Interviewer: What surface of the target does the binder cover?

Designer: The target is a DUF3850 domain-containing protein from Lonsdalea. The binder, a helical minibinder of 79 residues, covers a helix near the target's C-terminus and the strands beside it, where hydrophobic side chains lie among charged ones. All structures and outcomes here are computed, so better and worse refer to predictions, not measured affinities.

Interviewer: These are the sequences we begin with.

Target: MTVRIHQMKMSSACFNAVELGKQRAVPVDGELGCEVGDVLSLREWSIGSNFSGRECAAVITHILIVSDILPMSGNKIPDYWVMLSIRPLTKTQLVEYVLNGGGE

Starting binder: SYSNADEFRAIRTLAEIANPGVKFSDKQQDGMAADVRKLLKNSSKDVVRRIAEALEAFSKRNKMSPKMQAVKDLARRMA

The two are predicted to dock like this:
């Protein structure tokens, strides 16, 4: 029905990697309730400088429950963490996506 | 990518405009109208046309405030 948008802070290095299409996954707390087809609003931020004003968007294409990938031994990752597969959107793509009520 | 948080806020406003289940007061619509004006200024004709269509559908579900009506009329002229 309506596209859901989740805002997140992201360090400068991570933000740049996502914007360039190099980093295509984002780990998050599963309690955020992200679903496939939702949009992430990624805001560049640092402790020293606060928000830079840079922001980009990506659509969630897949959700991996991190505990479904367990090491053969060692400590487990908390059950509530997920890895979001993402595809970055241009401004035009984001407007189209939002006005169409999302997709898949 | 976006270099302006104002544009992203305006896109969130478009998601609300497209939502058929919610009604908005005149005061809420005046804020939405300001957001849409910013998007119209920096959008291609194809995007402007899509926004105009969304505002037309919105007008069928809501009594429009004067400022939102003006934005709807503006988008139609620009389309």
């Amino acid at each position: 029905m309506t596209v859901r948008i989740h805002q997140m802070k992201m360090s400068s290095a991570c933000f740049n990697a996502v914007e360039l299409g190099k980093q295509r996954a984002v780990p998050v707390d599963g309690e955020l309730g992200c679903e496939v087809g939702d949009v992430l609003s990624l805001r560049e931020w640092s402790i020293g400088s606060n928000f830079s004003g840079r922001e980009c968007a990506a659509v969630i294409t897949h959700i991996l429950i991190v505990s479904d990938i367990l090491p053969m031994s060692g400590n487990k990752i908390p059950d509530y963490w997920v890895m979001l597969s993402i595809r970055p959107l241009t401004k035009t793509q984001l407007v189209e996506y939002v006005l169409n009520g999302g997709g898949e | 990518s976006y270099s302006n948080a104002d544009e992203f806020r305006a896109i969130r406003t478009l998601a609300e405009i497209a939502n058929p289940g919610v009604k908005f007061s005149d005061k809420q619509q005046d804020g939405m109208a300001a957001d849409v004006r910013k998007l119209l200024k920096n959008s291609s004709k194809d995007v402007v046309r899509r926004i105009a269509e969304a505002l037309e559908a919105f007008s069928k579900r809501n009594k429009m405030s004067p400022k939102m009506q003006a934005v709807k009329d503006l988008a139609r002229r620009m389309a």

How do they fit together?

Designer: On the binder's first helix, F8, I11 and L14 lie along the target's L94, V95, V98 and L99. Binder R12 rests on target I5, and binder E7 forms a salt bridge with target K91. From the binder's third helix, R50 reaches target E96 and N100.

Interviewer: What happens with L14Y+R50N?

Designer: Predicted affinity falls sharply. Binder L14 lies against target V95 and L99, while R50 makes a salt bridge to E96 and a hydrogen bond to N100. The variant has no reliable modelled pose. Tyrosine may be too bulky, and asparagine is short and uncharged, but I cannot separate their effects.

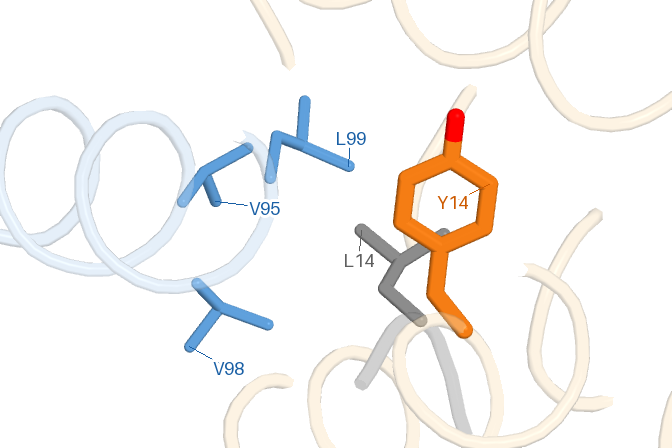
L14Y is shown near target V95, V98 and L99, with the old side chain in gray, the new one in orange and target residues in blue. In every panel, a dashed line is a polar contact in that particular model; the description keeps to bonds found in a majority of the models.

Interviewer: And E7K on the starting binder?

Designer: It is predicted to bind worse. The model cannot place this design with confidence, so I am reasoning from the original contact. Swapping glutamate for lysine would remove the salt bridge to target K91 and bring positive charges together.

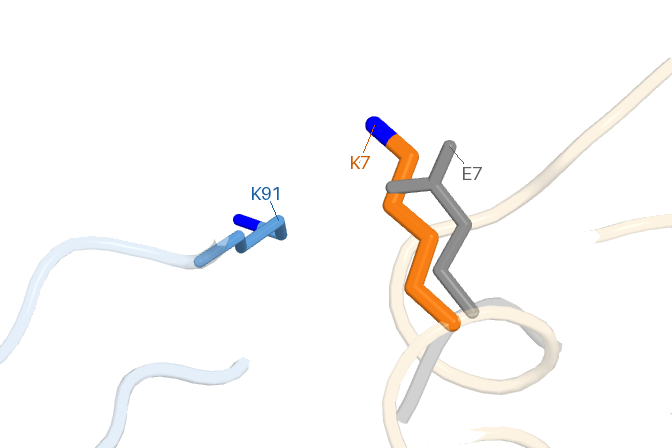
E7K is shown beside target K91.

Interviewer: How does S3Y+A15F fare?

Designer: The pair is expected to hurt a great deal. Both original residues only graze the target, S3 at G53 and E55, and A15 at T2, V3 and V98. No dependable pose emerges with the aromatic rings in place. A light contact need not mean spare room, and either ring could be crowding the interface.

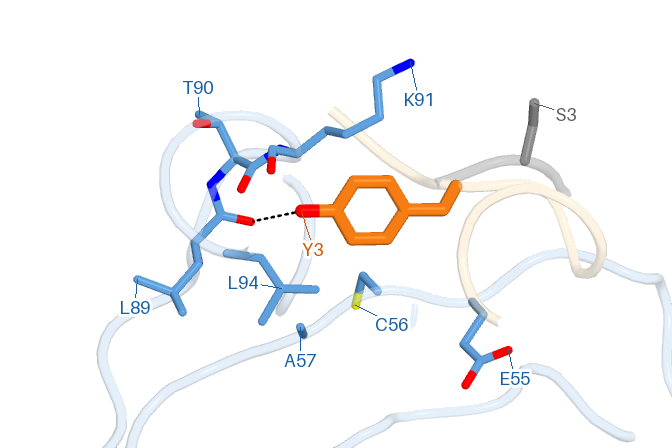
S3Y is shown with nearby target residues, including E55, C56, K91 and L94.

Interviewer: What about L14V alone?

Designer: That is predicted to diminish binding, and the pose becomes uncertain. Valine is still hydrophobic, but it is shorter than leucine and less comfortable in a helix. It may fail to reach target V95 and L99 as leucine does.

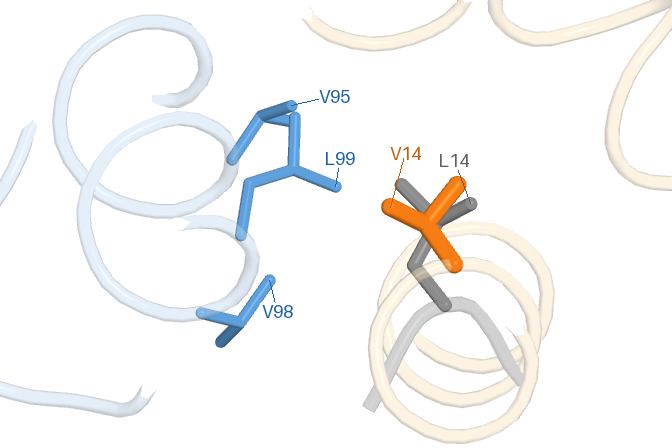
L14V is shown facing target V95, V98 and L99.

Interviewer: What does Y2L+A5E do?

Designer: Predicted affinity rises, and this design becomes the running best. The tyrosine at binder position 2 leans on target E55, whereas the leucine rests on T90. A5 only brushes G53 and E55, but the new glutamate forms a salt bridge with target R43, despite sitting near the like charge of E55. Binder A15 also settles against V98. The salt bridge is a plausible contributor, though neither substitution is tested alone.

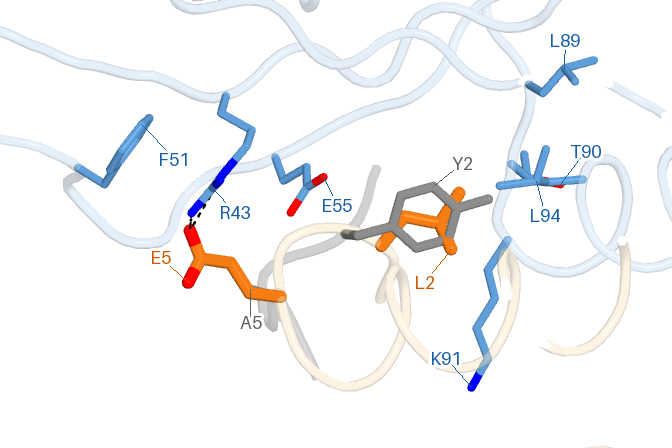
Y2L+A5E is shown with target residues including R43, E55 and T90.

Interviewer: With those carried forward, how does I11L compare?

Designer: It is expected to hurt. In the running best, I11 nestles among target K91, L94, V95 and V98. Leucine keeps only L94, the binder shifts, and A15 comes away from V98. Since the two side chains are isomers, this patch seems sensitive to where the chain branches.

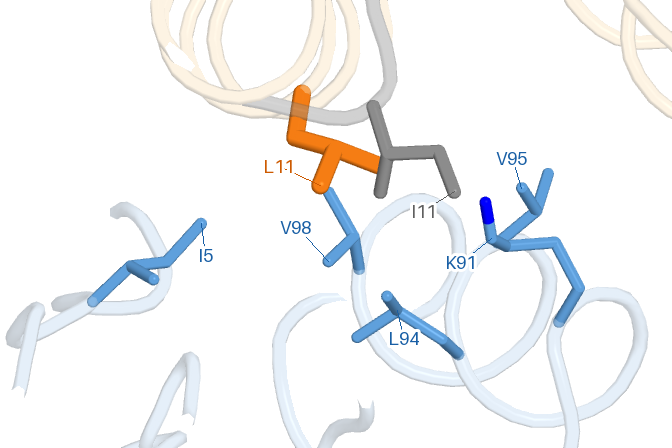
I11L is shown among target I5, K91, L94, V95 and V98.

Interviewer: And L2M+I11V?

Designer: This design is predicted to bind worse than the running best. Methionine makes no lasting contact where L2 touches target T90. Valine holds L94 and V98 but gives up K91 and V95, while binder R12 leaves I5 and A15 leaves V98. Valine branches like isoleucine yet is a carbon smaller, so it may underfill the site. The methionine could share the blame.

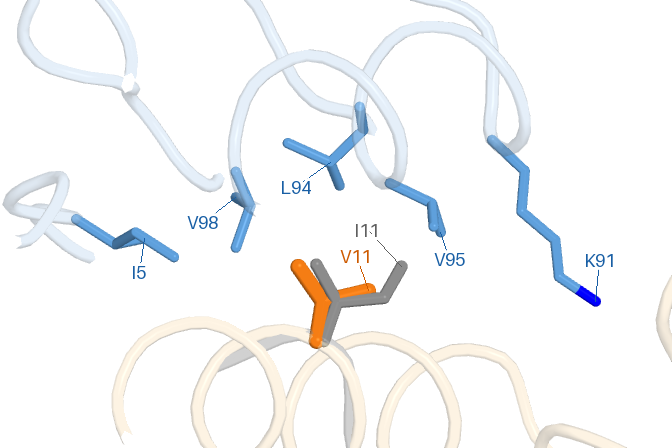
I11V is shown with target I5, K91, L94, V95 and V98.

Interviewer: What comes of R12N+L14R?

Designer: A large drop in predicted affinity. The original residues lie on hydrophobic target side chains, R12 on I5 and L14 on V95 and L99. Asparagine lacks arginine's long aliphatic stem, and arginine at 14 would bring a charge to a nonpolar patch. Either could be costly, but there is no trustworthy pose to check.

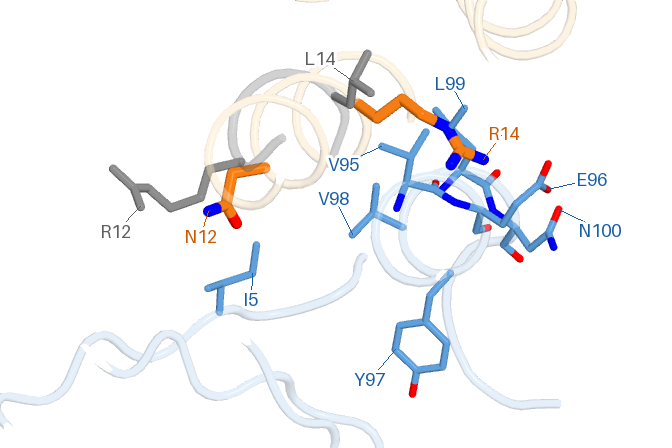
R12N+L14R is laid onto the earlier design's pose, near target I5, V95, V98 and L99.

Interviewer: How about R12S+R50H?

Designer: Together they are predicted to diminish binding. Serine hardly reaches target I5. Histidine trades R50's hydrogen bond to N100 for one to E96, which it also lies against. Elsewhere, binder L2 gains a backbone hydrogen bond with target E55, F8 meets I5 and V47 meets T92, while A15 and N19 lose their packing on V98 and T2. The gains apparently do not make up for shortening both arginines.

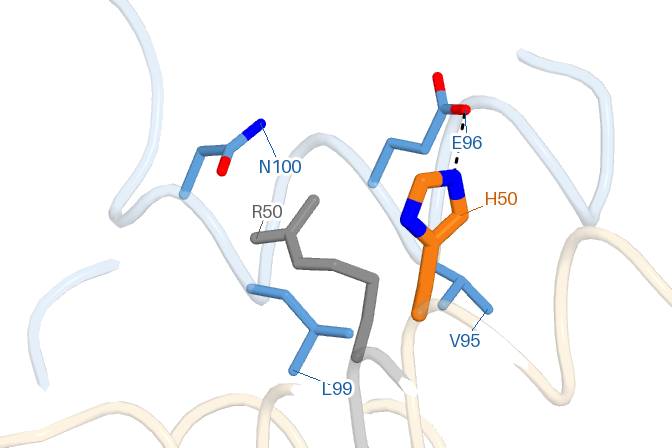
R50H is shown near target V95, E96, L99 and N100.

Interviewer: What is the result for S1E+E5D?

Designer: Predicted affinity falls. Binder position 1 has no stable contact with either residue. Aspartate at 5 keeps the salt bridge to target R43 and is no longer close to E55, though A15 loses V98. These contacts do not explain the result well. Aspartate's shorter reach or weaker helix preference may matter, as may the added charge at the terminus.

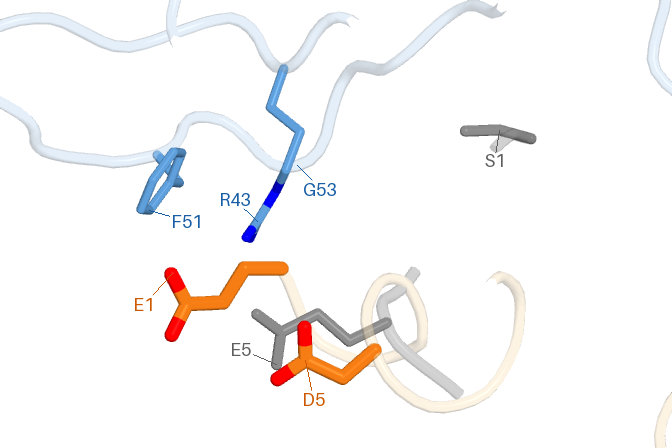
S1E+E5D is shown with the old binder laid onto the new pose, near target R43, F51 and G53.

Interviewer: What does A54R do?

Designer: It is predicted to boost binding greatly, so it joins Y2L+A5E in the running best. The alanine, on the binder's third helix, scarcely reaches target L99. Arginine lies across V98 and L99 and hydrogen bonds to their backbone. Carbonyls near a helix's C-terminal end often lack partners, so this probably suits a long side chain with a nonpolar stem and a positive, hydrogen-donating tip.

The rest of the interface adjusts too. Binder N4 gains a hydrogen bond to target K91, F8 meets K91, and R12 meets Q7. Meanwhile, L14 leaves V95 and N19 loses its hydrogen bond to T2.

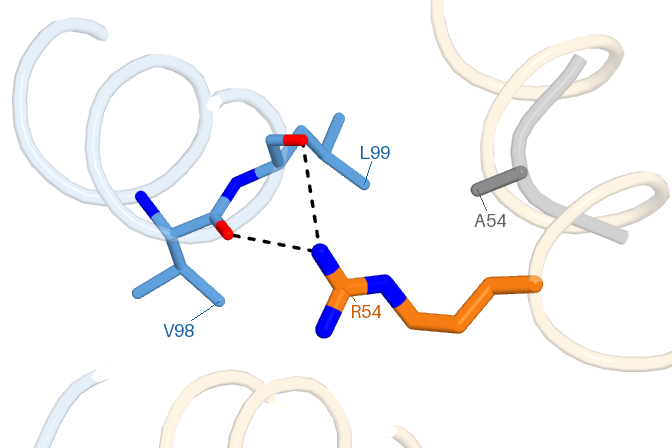
A54R is shown beside target V98 and L99.

Interviewer: Against that design, where does E5S+R12T land?

Designer: It is predicted to bind much worse. In the running best, E5 pairs with target R43 and touches G53, while R12 lies on I5 and Q7, hydrogen bonds to S41 and forms a salt bridge with E55. Serine only skims G53 and E55, and threonine retains just I5. Binder S3 picks up contacts with target R54 and E55, but N4 loses its hydrogen bonds to E55 and K91. Losing both charge pairs is the likely cost, though I cannot say which matters more.

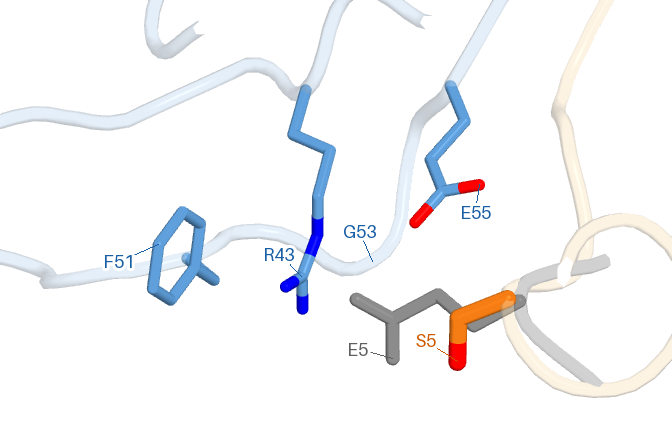
E5S is shown near target R43, F51, G53 and E55.

Interviewer: And Q29V, on the binder's second helix?

Designer: Predicted affinity falls steeply, and the model finds no convincing pose. Q29 has no persistent contact with the target, so the contacts offer no explanation. Valine might disturb the binder's own helix, but that is a guess.

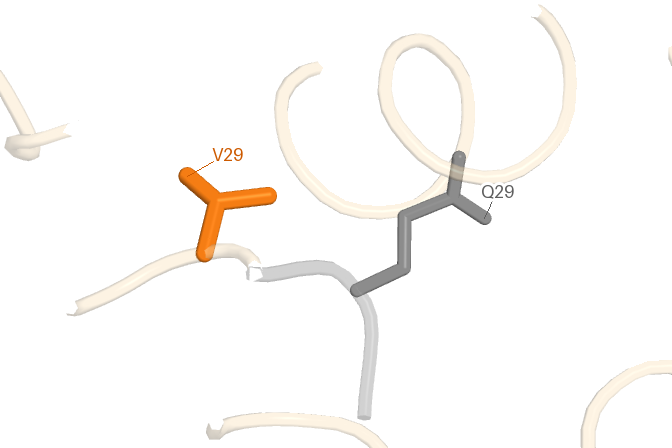
Q29V is laid onto the earlier design's pose, with no target residue close enough to be drawn.

Interviewer: What about its neighbor, with Q28E?

Designer: Predicted binding is essentially unchanged, and the running best stays. Neither side chain engages the target, and glutamate resembles glutamine in size and shape, which may be why it is tolerated.

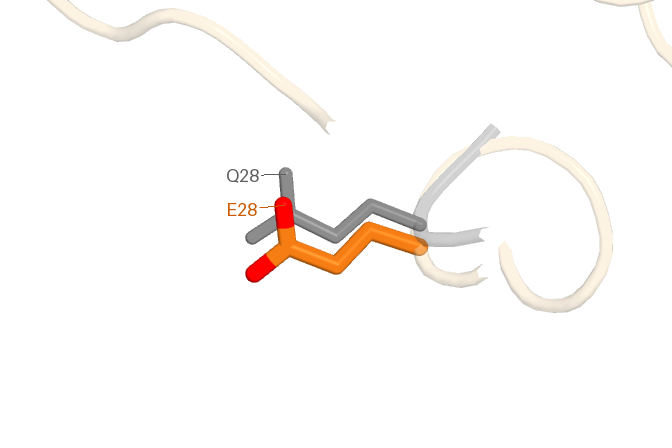
Q28E is shown, with no target residue near enough to appear.

Interviewer: Does K38E make a difference?

Designer: It is expected neither to help nor to hurt appreciably, and it is not carried forward. This second-helix position has no regular target partner before or after, so the charge reversal presumably has little to disrupt.

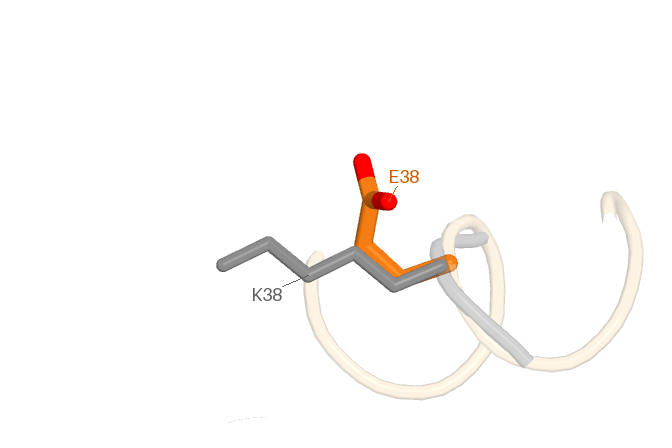
K38E is shown, with no target residue in range.

Interviewer: How does R50E turn out?

Designer: It is expected to hurt badly. Binder R50 forms a salt bridge with target E96, hydrogen bonds to N100 and rests on L99. Glutamate keeps only the L99 contact. Binder R54 also loses its hydrogen bond to the V98 backbone, and D46 is no longer near E96. An acid at 50 probably repels E96, and the effect seems to spread along the helix.

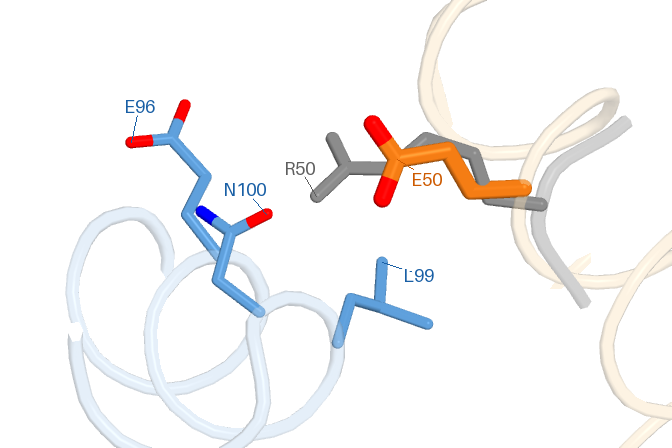
R50E is shown with target E96, L99 and N100.

Interviewer: Which design is best overall?

Designer: The one carrying Y2L+A5E+A54R. It has a confidently modelled interface and is predicted to bind far better than the start.

Final binder: SLSNEDEFRAIRTLAEIANPGVKFSDKQQDGMAADVRKLLKNSSKDVVRRIAERLEAFSKRNKMSPKMQAVKDLARRMA

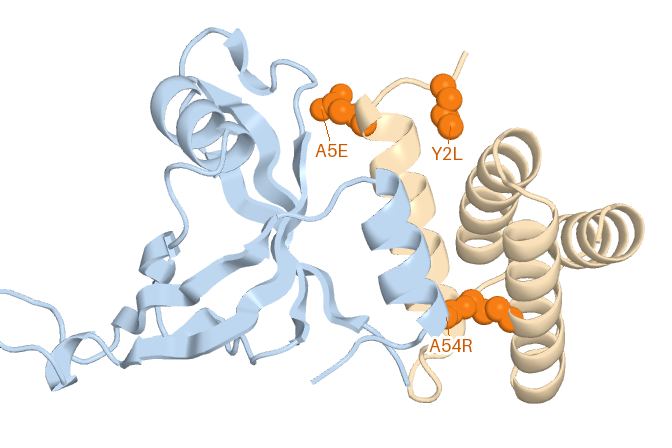
The whole final complex is shown with the target in pale blue, the binder in pale orange and the side chains that differ from the start as orange spheres.

Interviewer: So what does this target want from a binder?

Designer: The predictions favor closely fitted hydrophobic side chains against target L94, V95, V98 and L99, meaning isoleucine at binder position 11 and leucine at 14. F8 sits alongside them, although it is never varied. Around that core they favor long, complementary charges: E7 for target K91, R50 for E96, and R54 for the backbone of V98 and L99. E5 facing target R43 and R12 facing E55 also look valuable, but that evidence comes from paired substitutions.

The predictions argue against reversing the charge at 7 or 50, reshaping the side chain at 11 or 14, and shortening the one at 5 or 12. They also disfavor aromatic rings at 3 and 15 together. Away from the interface, glutamate is tolerated at 28 or 38, but valine at 29 is best avoided.